Minibinder variants against a Microbacterium M23 peptidase domain

The target was a peptidase M23 domain-containing protein from Microbacterium.

Target sequence: MTVWGNGLVQRPLVSNGGQFGAPRPGGRTHAGADFIGYNELRAIEPGRVTFAGVLTPAAGVSVAIDLPNKIDGHTVTIVRMHIKENTLKVGAGSQVVAGQLIGMMGASGNAQGACDHVEIRFFRNGQLIRTVDPVTWIGNRIGGGPQPAMLGSQQRVSKAFVNGRAAPTRQAAIRGSLAAGVTGTFNAFTHGESVEGNNVWFRGHFTGLWFWSGAFTSTSTQGLIRI

Starting binder sequence: GIRDFIDLFEAYAAGRLTVDEFLNRYLYIMIHKPKAGEYSPRREAAITAGYMAVAQYADDNPDAVLPSEESKRAVQRYAEIAKE

All structures and changes in binding described here were computed, not measured.

The first mutant combined Asn24Leu and Leu27Arg in the binder's second helix, where Asn24 had rested against target Leu128 and Leu27 against target Leu55. It ranked far lower than the starting design. The model could not place it reliably on the target, so no new contacts could be read and neither mutation could be singled out.

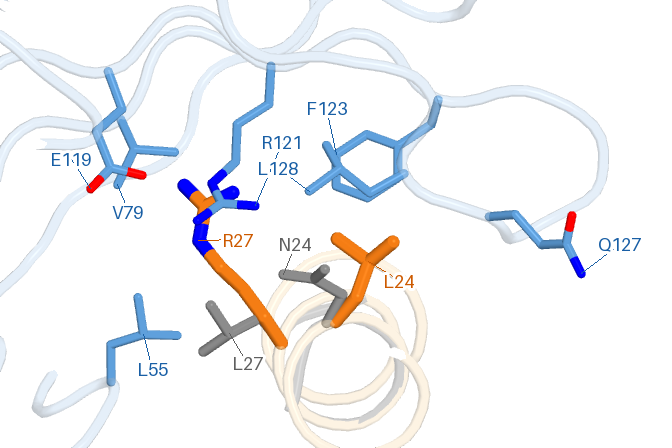
Asn24Leu and Leu27Arg overlaid on the earlier pose near target Leu55, Arg121 and Leu128, with old side chains gray, new ones orange and target residues blue. Dashes in these pictures mark polar contacts in a single prediction; the discussion ignores those that don't recur across predictions.

Tyr28Gln and His32Phe changed the same helix. Tyr28 had contacted target Phe123 and Gly126, while His32 had touched Phe123 and hydrogen-bonded to target Asp66 and Thr77. The calculation strongly disfavored the pair and gave no dependable complex. Losing the tyrosine ring, the histidine's polar atoms or both may have been responsible.

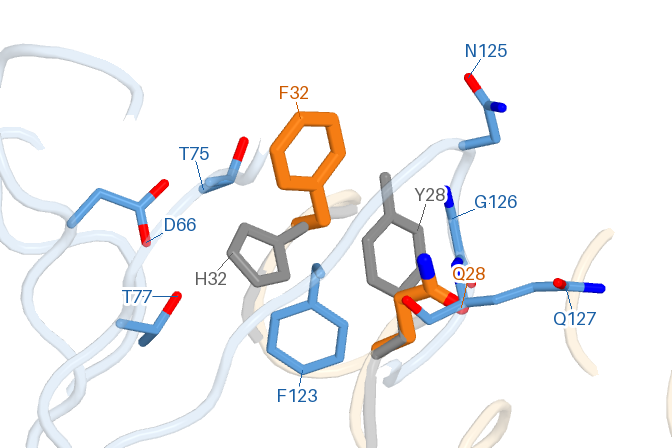
Tyr28Gln and His32Phe overlaid on the earlier pose near target Asp66, Thr77 and Phe123.

Tyr28Val and His32Ile replaced those two rings beside target Phe123 with branched aliphatic side chains. By the model, this mutant was much less likely to bind than the start. Its placement was uncertain, but the result suggested that hydrophobic character alone could not stand in for the original pair.

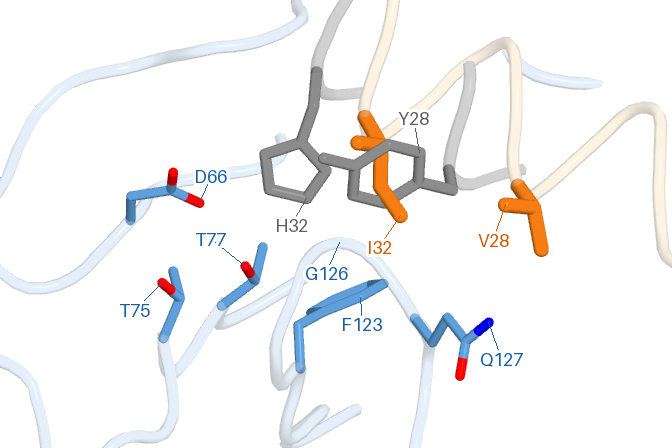
Tyr28Val and His32Ile with target Asp66, Thr77, Phe123 and Gly126.

Leu27Glu, made alone, put an acid in place of the leucine that lay against target Leu55. It ranked lower than the start. Glu27 touched target Thr56 and formed a salt bridge with target Arg121, while binder Ile31 picked up a contact with Leu55. In this setting, the salt bridge may not have repaid the cost of drawing a charge partly out of water.

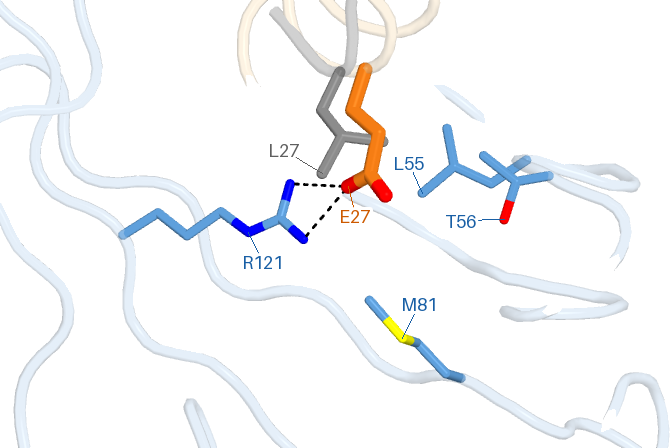
Leu27Glu with target Leu55, Thr56, Met81 and Arg121.

Ala58Leu enlarged a residue in the binder's third helix that had only grazed target Arg28. It was predicted to boost binding, and the mutant became the best design so far. Leu58 packed against Arg28, binder Pro62 and Ala64 gained backbone hydrogen bonds to that arginine, and Pro62 traded target Gly26 for Pro25. The larger side chain probably helped seat the arginine against the binder's loop.

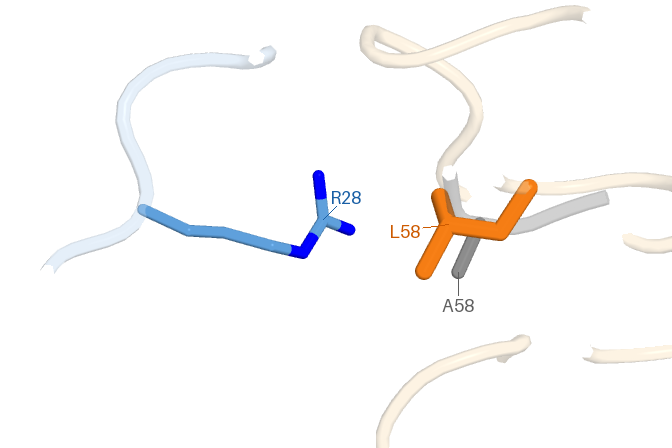
Binder Ala58Leu beside target Arg28.

With Leu58 carried forward, the next mutant added Ile31Gln and His32Ile. Ile31 had touched target Ala64 and made a backbone hydrogen bond to target Thr50, and His32 had engaged target Asp66, Thr77 and Phe123. The pair was predicted to be very harmful. No reliable binding arrangement emerged, perhaps because a polar amide entered a nonpolar site while the histidine's hydrogen-bonding groups were removed.

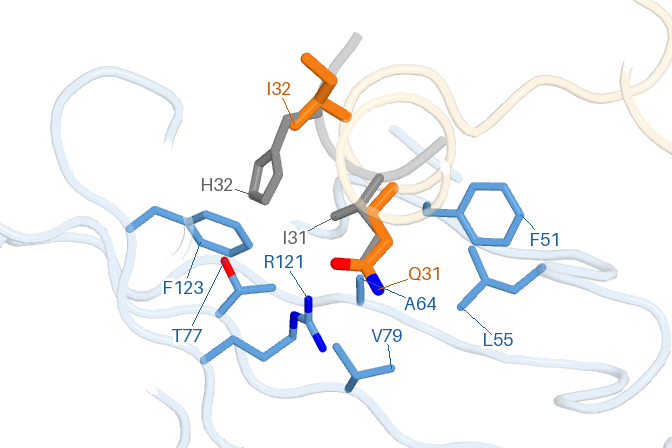
Ile31Gln and His32Ile overlaid on the earlier pose near target Phe51, Ala64, Thr77 and Phe123.

Asp20Trp and Asp63Thr replaced two binder acids. Asp20, in the second helix, had formed a salt bridge with target Arg28, whereas loop residue Asp63 had scarcely reached target Gly26. This mutant ranked far below the best design so far. Trp20 lay against Arg28, Thr63 stayed marginal and binder Tyr51 gained a contact with target Pro57, but binder Ala64 lost its hydrogen bond to Arg28. An indole ring may have been a poor substitute for the charge pair, although Asp20Trp was not tested alone.

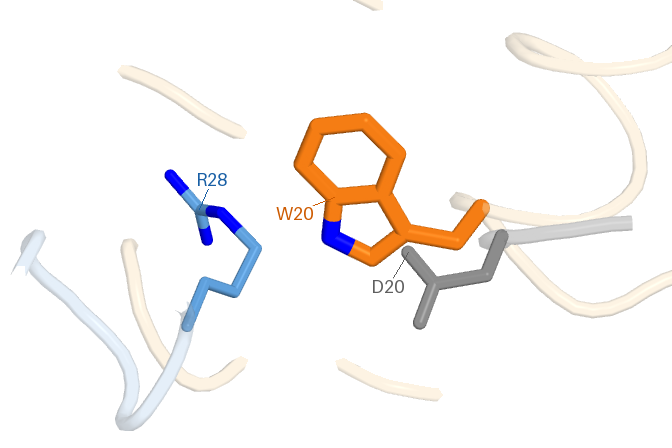
Asp20Trp beside target Arg28.

Leu27Glu was then paired with Tyr51Gln in the design carrying Leu58. Leu27 had contacted target Leu55, and Tyr51, in the third helix, target Thr56. The calculation strongly favored this mutant, which became the best design so far, and both mutations were kept. Glu27 touched Leu55 and Thr56 and formed a salt bridge with target Arg121, while Gln51 remained on Thr56. Binder Ile31 gained contacts with target Phe51 and Leu55, and binder His32 lost its hydrogen bond to target Asp66. Since Leu27Glu alone had ranked lower despite the same salt bridge, the gain seemed to come from Gln51 or from the way Glu27 worked with Gln51 or Leu58.

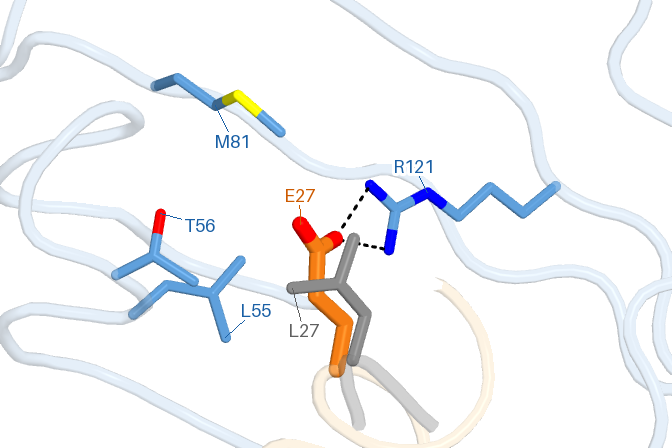
Leu27Glu, one of the two mutations, among target Leu55, Thr56, Met81 and Arg121.

Ala36Pro altered a binder loop residue that had no lasting contact with the target. It was predicted to be harmless, ranking about the same, and was not kept. Proline made no steady contact either, which probably explained why the change mattered so little.

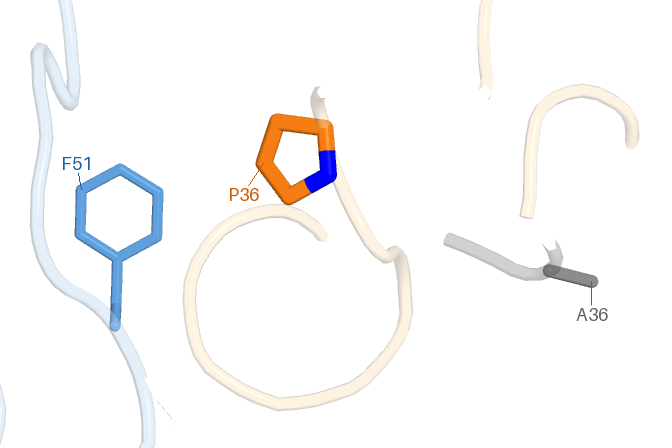
Ala36Pro near target Phe51, with the old binder overlaid on the new pose.

Glu27Trp and Ile31Tyr brought large aromatic rings into the second helix. Glu27 had engaged target Leu55, Thr56 and Arg121, and Ile31 had nestled among target Phe51, Leu55 and Ala64. Predicted binding was greatly diminished, and the model found no convincing placement. Crowding and the loss of the charge that paired with Arg121 were both plausible causes.

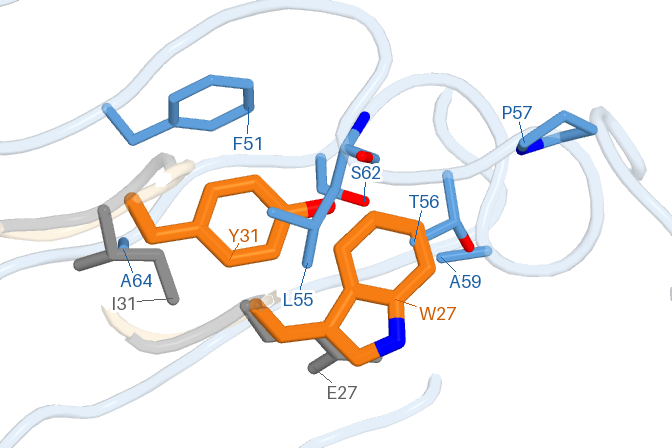
Glu27Trp and Ile31Tyr overlaid on the earlier pose near target Phe51, Leu55, Thr56 and Ala64.

Elsewhere on that helix, Asn24Asp was combined with Tyr26Met. Asn24 by then only brushed target Leu128, while Tyr26 leaned on target Thr56. The model judged the mutant far less likely to bind. Without a trustworthy structure, the contacts could not show whether the added charge or the missing ring mattered more.

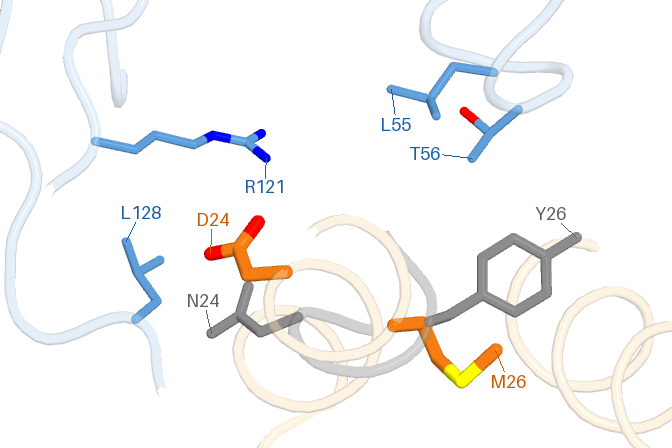
Asn24Asp and Tyr26Met with target Leu55, Thr56, Arg121 and Leu128.

Gln51Phe and Pro62Gly came next. Binder Gln51 had touched target Thr56, and Pro62 had rested on target Pro25 while making a backbone hydrogen bond to target Arg28. The pair ranked much lower. The new phenylalanine contacted target Thr56 and Pro57, but Gly62 only skimmed target Gly26 and Gly27, and both of the loop's hydrogen bonds to Arg28 disappeared. Glycine may have loosened a loop that proline had held in shape.

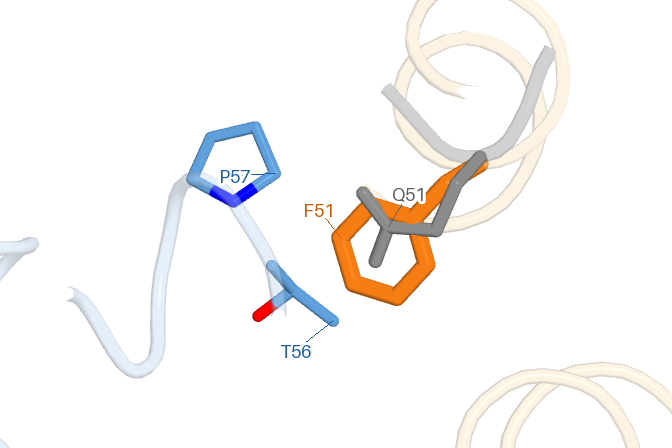
Binder Gln51Phe with target Thr56 and Pro57.

Glu27Gln neutralized the binder's partner for target Arg121, and His32Leu, made with it, removed the ring lying against target Thr77 and Phe123. This combination was heavily disfavored by the calculation. The binder's position could not be established, so the lost charge and the lost ring both remained possible explanations.

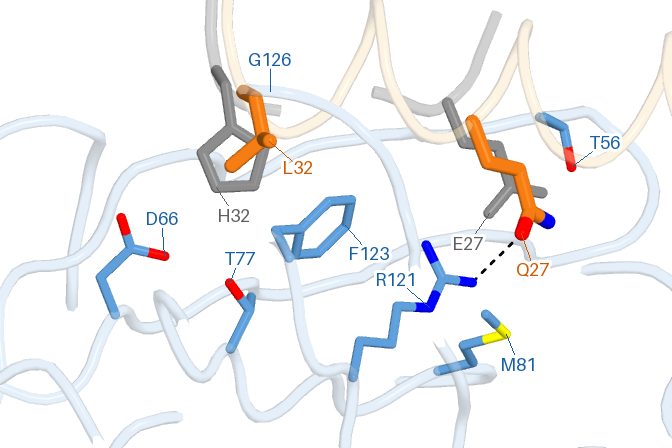
Glu27Gln and His32Leu with target Thr56, Thr77, Arg121 and Phe123.

Gln51Phe was also made alone, replacing the glutamine next to target Thr56. It was predicted to diminish binding. The ring reached target Thr56, Pro57 and Ala58, but binder Glu27 lost its contact with Thr56, suggesting that an aromatic residue here interfered with the glutamate's fit. The drop was smaller than with Pro62Gly included, which implied that the glycine had carried a cost of its own.

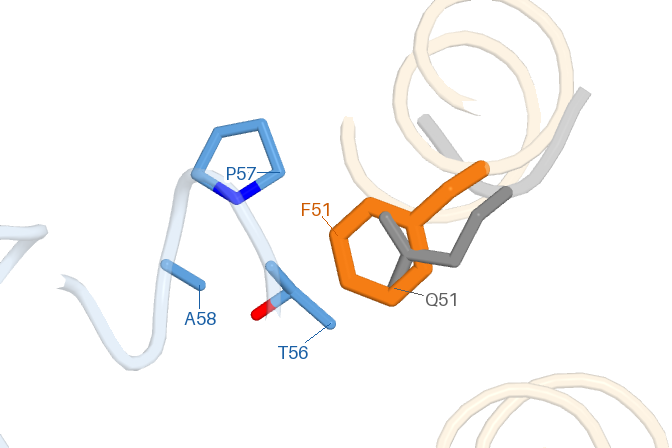
Binder Gln51Phe with target Thr56, Pro57 and Ala58.

Ile31Gln and Met52Val changed one residue on each contacting helix. Ile31 had sat against target Phe51, Leu55 and Ala64, and Met52 against target Pro57. The mutant ranked far lower and yielded no credible complex. Glutamine probably suited the nonpolar patch poorly, and valine may have been too short to reach Pro57, but the two effects were not separated.

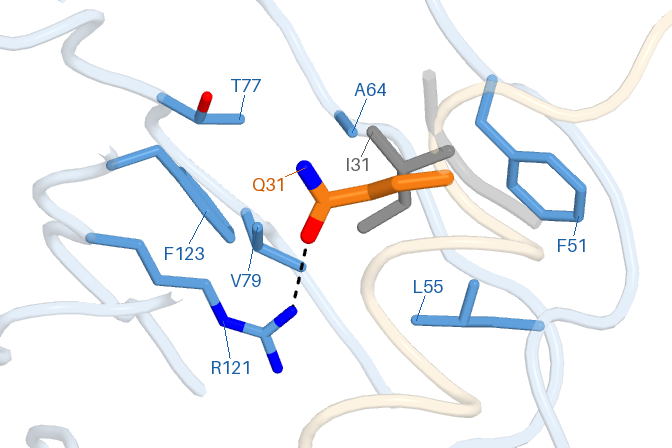
Ile31Gln with target Phe51, Leu55, Ala64 and Val79.

The best design overall carried Leu27Glu, Tyr51Gln and Ala58Leu. It ranked far higher than the start, and its interface was predicted with confidence.

Final binder sequence: GIRDFIDLFEAYAAGRLTVDEFLNRYEYIMIHKPKAGEYSPRREAAITAGQMAVAQYLDDNPDAVLPSEESKRAVQRYAEIAKE

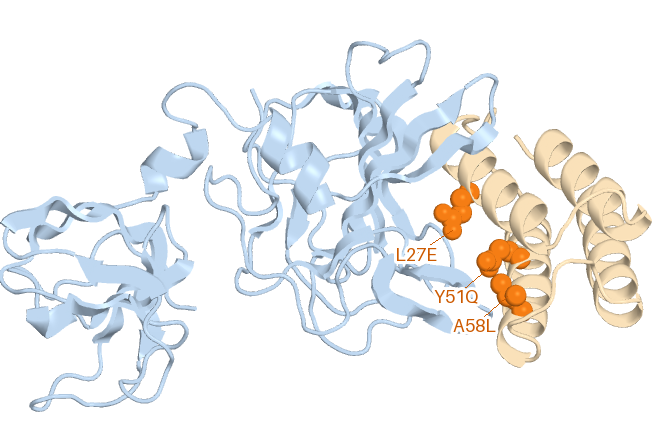
The final complex, with the target pale blue, the binder pale orange and the Leu27Glu, Tyr51Gln and Ala58Leu side chains as orange spheres.

Taken together, the predictions favored a binder that covered the target's nonpolar patches and offered an acid to each of two arginines. Binder Met30 and Ile31 supplied aliphatic side chains for target Phe51 and Leu55, the rings of binder Tyr28 and His32 met target Phe123, and binder Thr48 and Met52 covered target Pro57. Target Arg28 was best served by an acid at binder position 20, leucine at 58 and backbone hydrogen bonds from the loop containing Pro62. Near target Thr56 and Arg121, the favored arrangement kept binder Tyr26 and combined glutamate at 27 with glutamine at 51.

The predictions argued against phenylalanine at binder position 51, glutamate at 27 as a lone change to the start, and probably glycine at 62. Every mutant that replaced Asp20, Asn24, Tyr28, Ile31 or His32 also ranked far lower. Each of those carried two mutations, so the calculations supported keeping these residues without showing that any one of them was indispensable.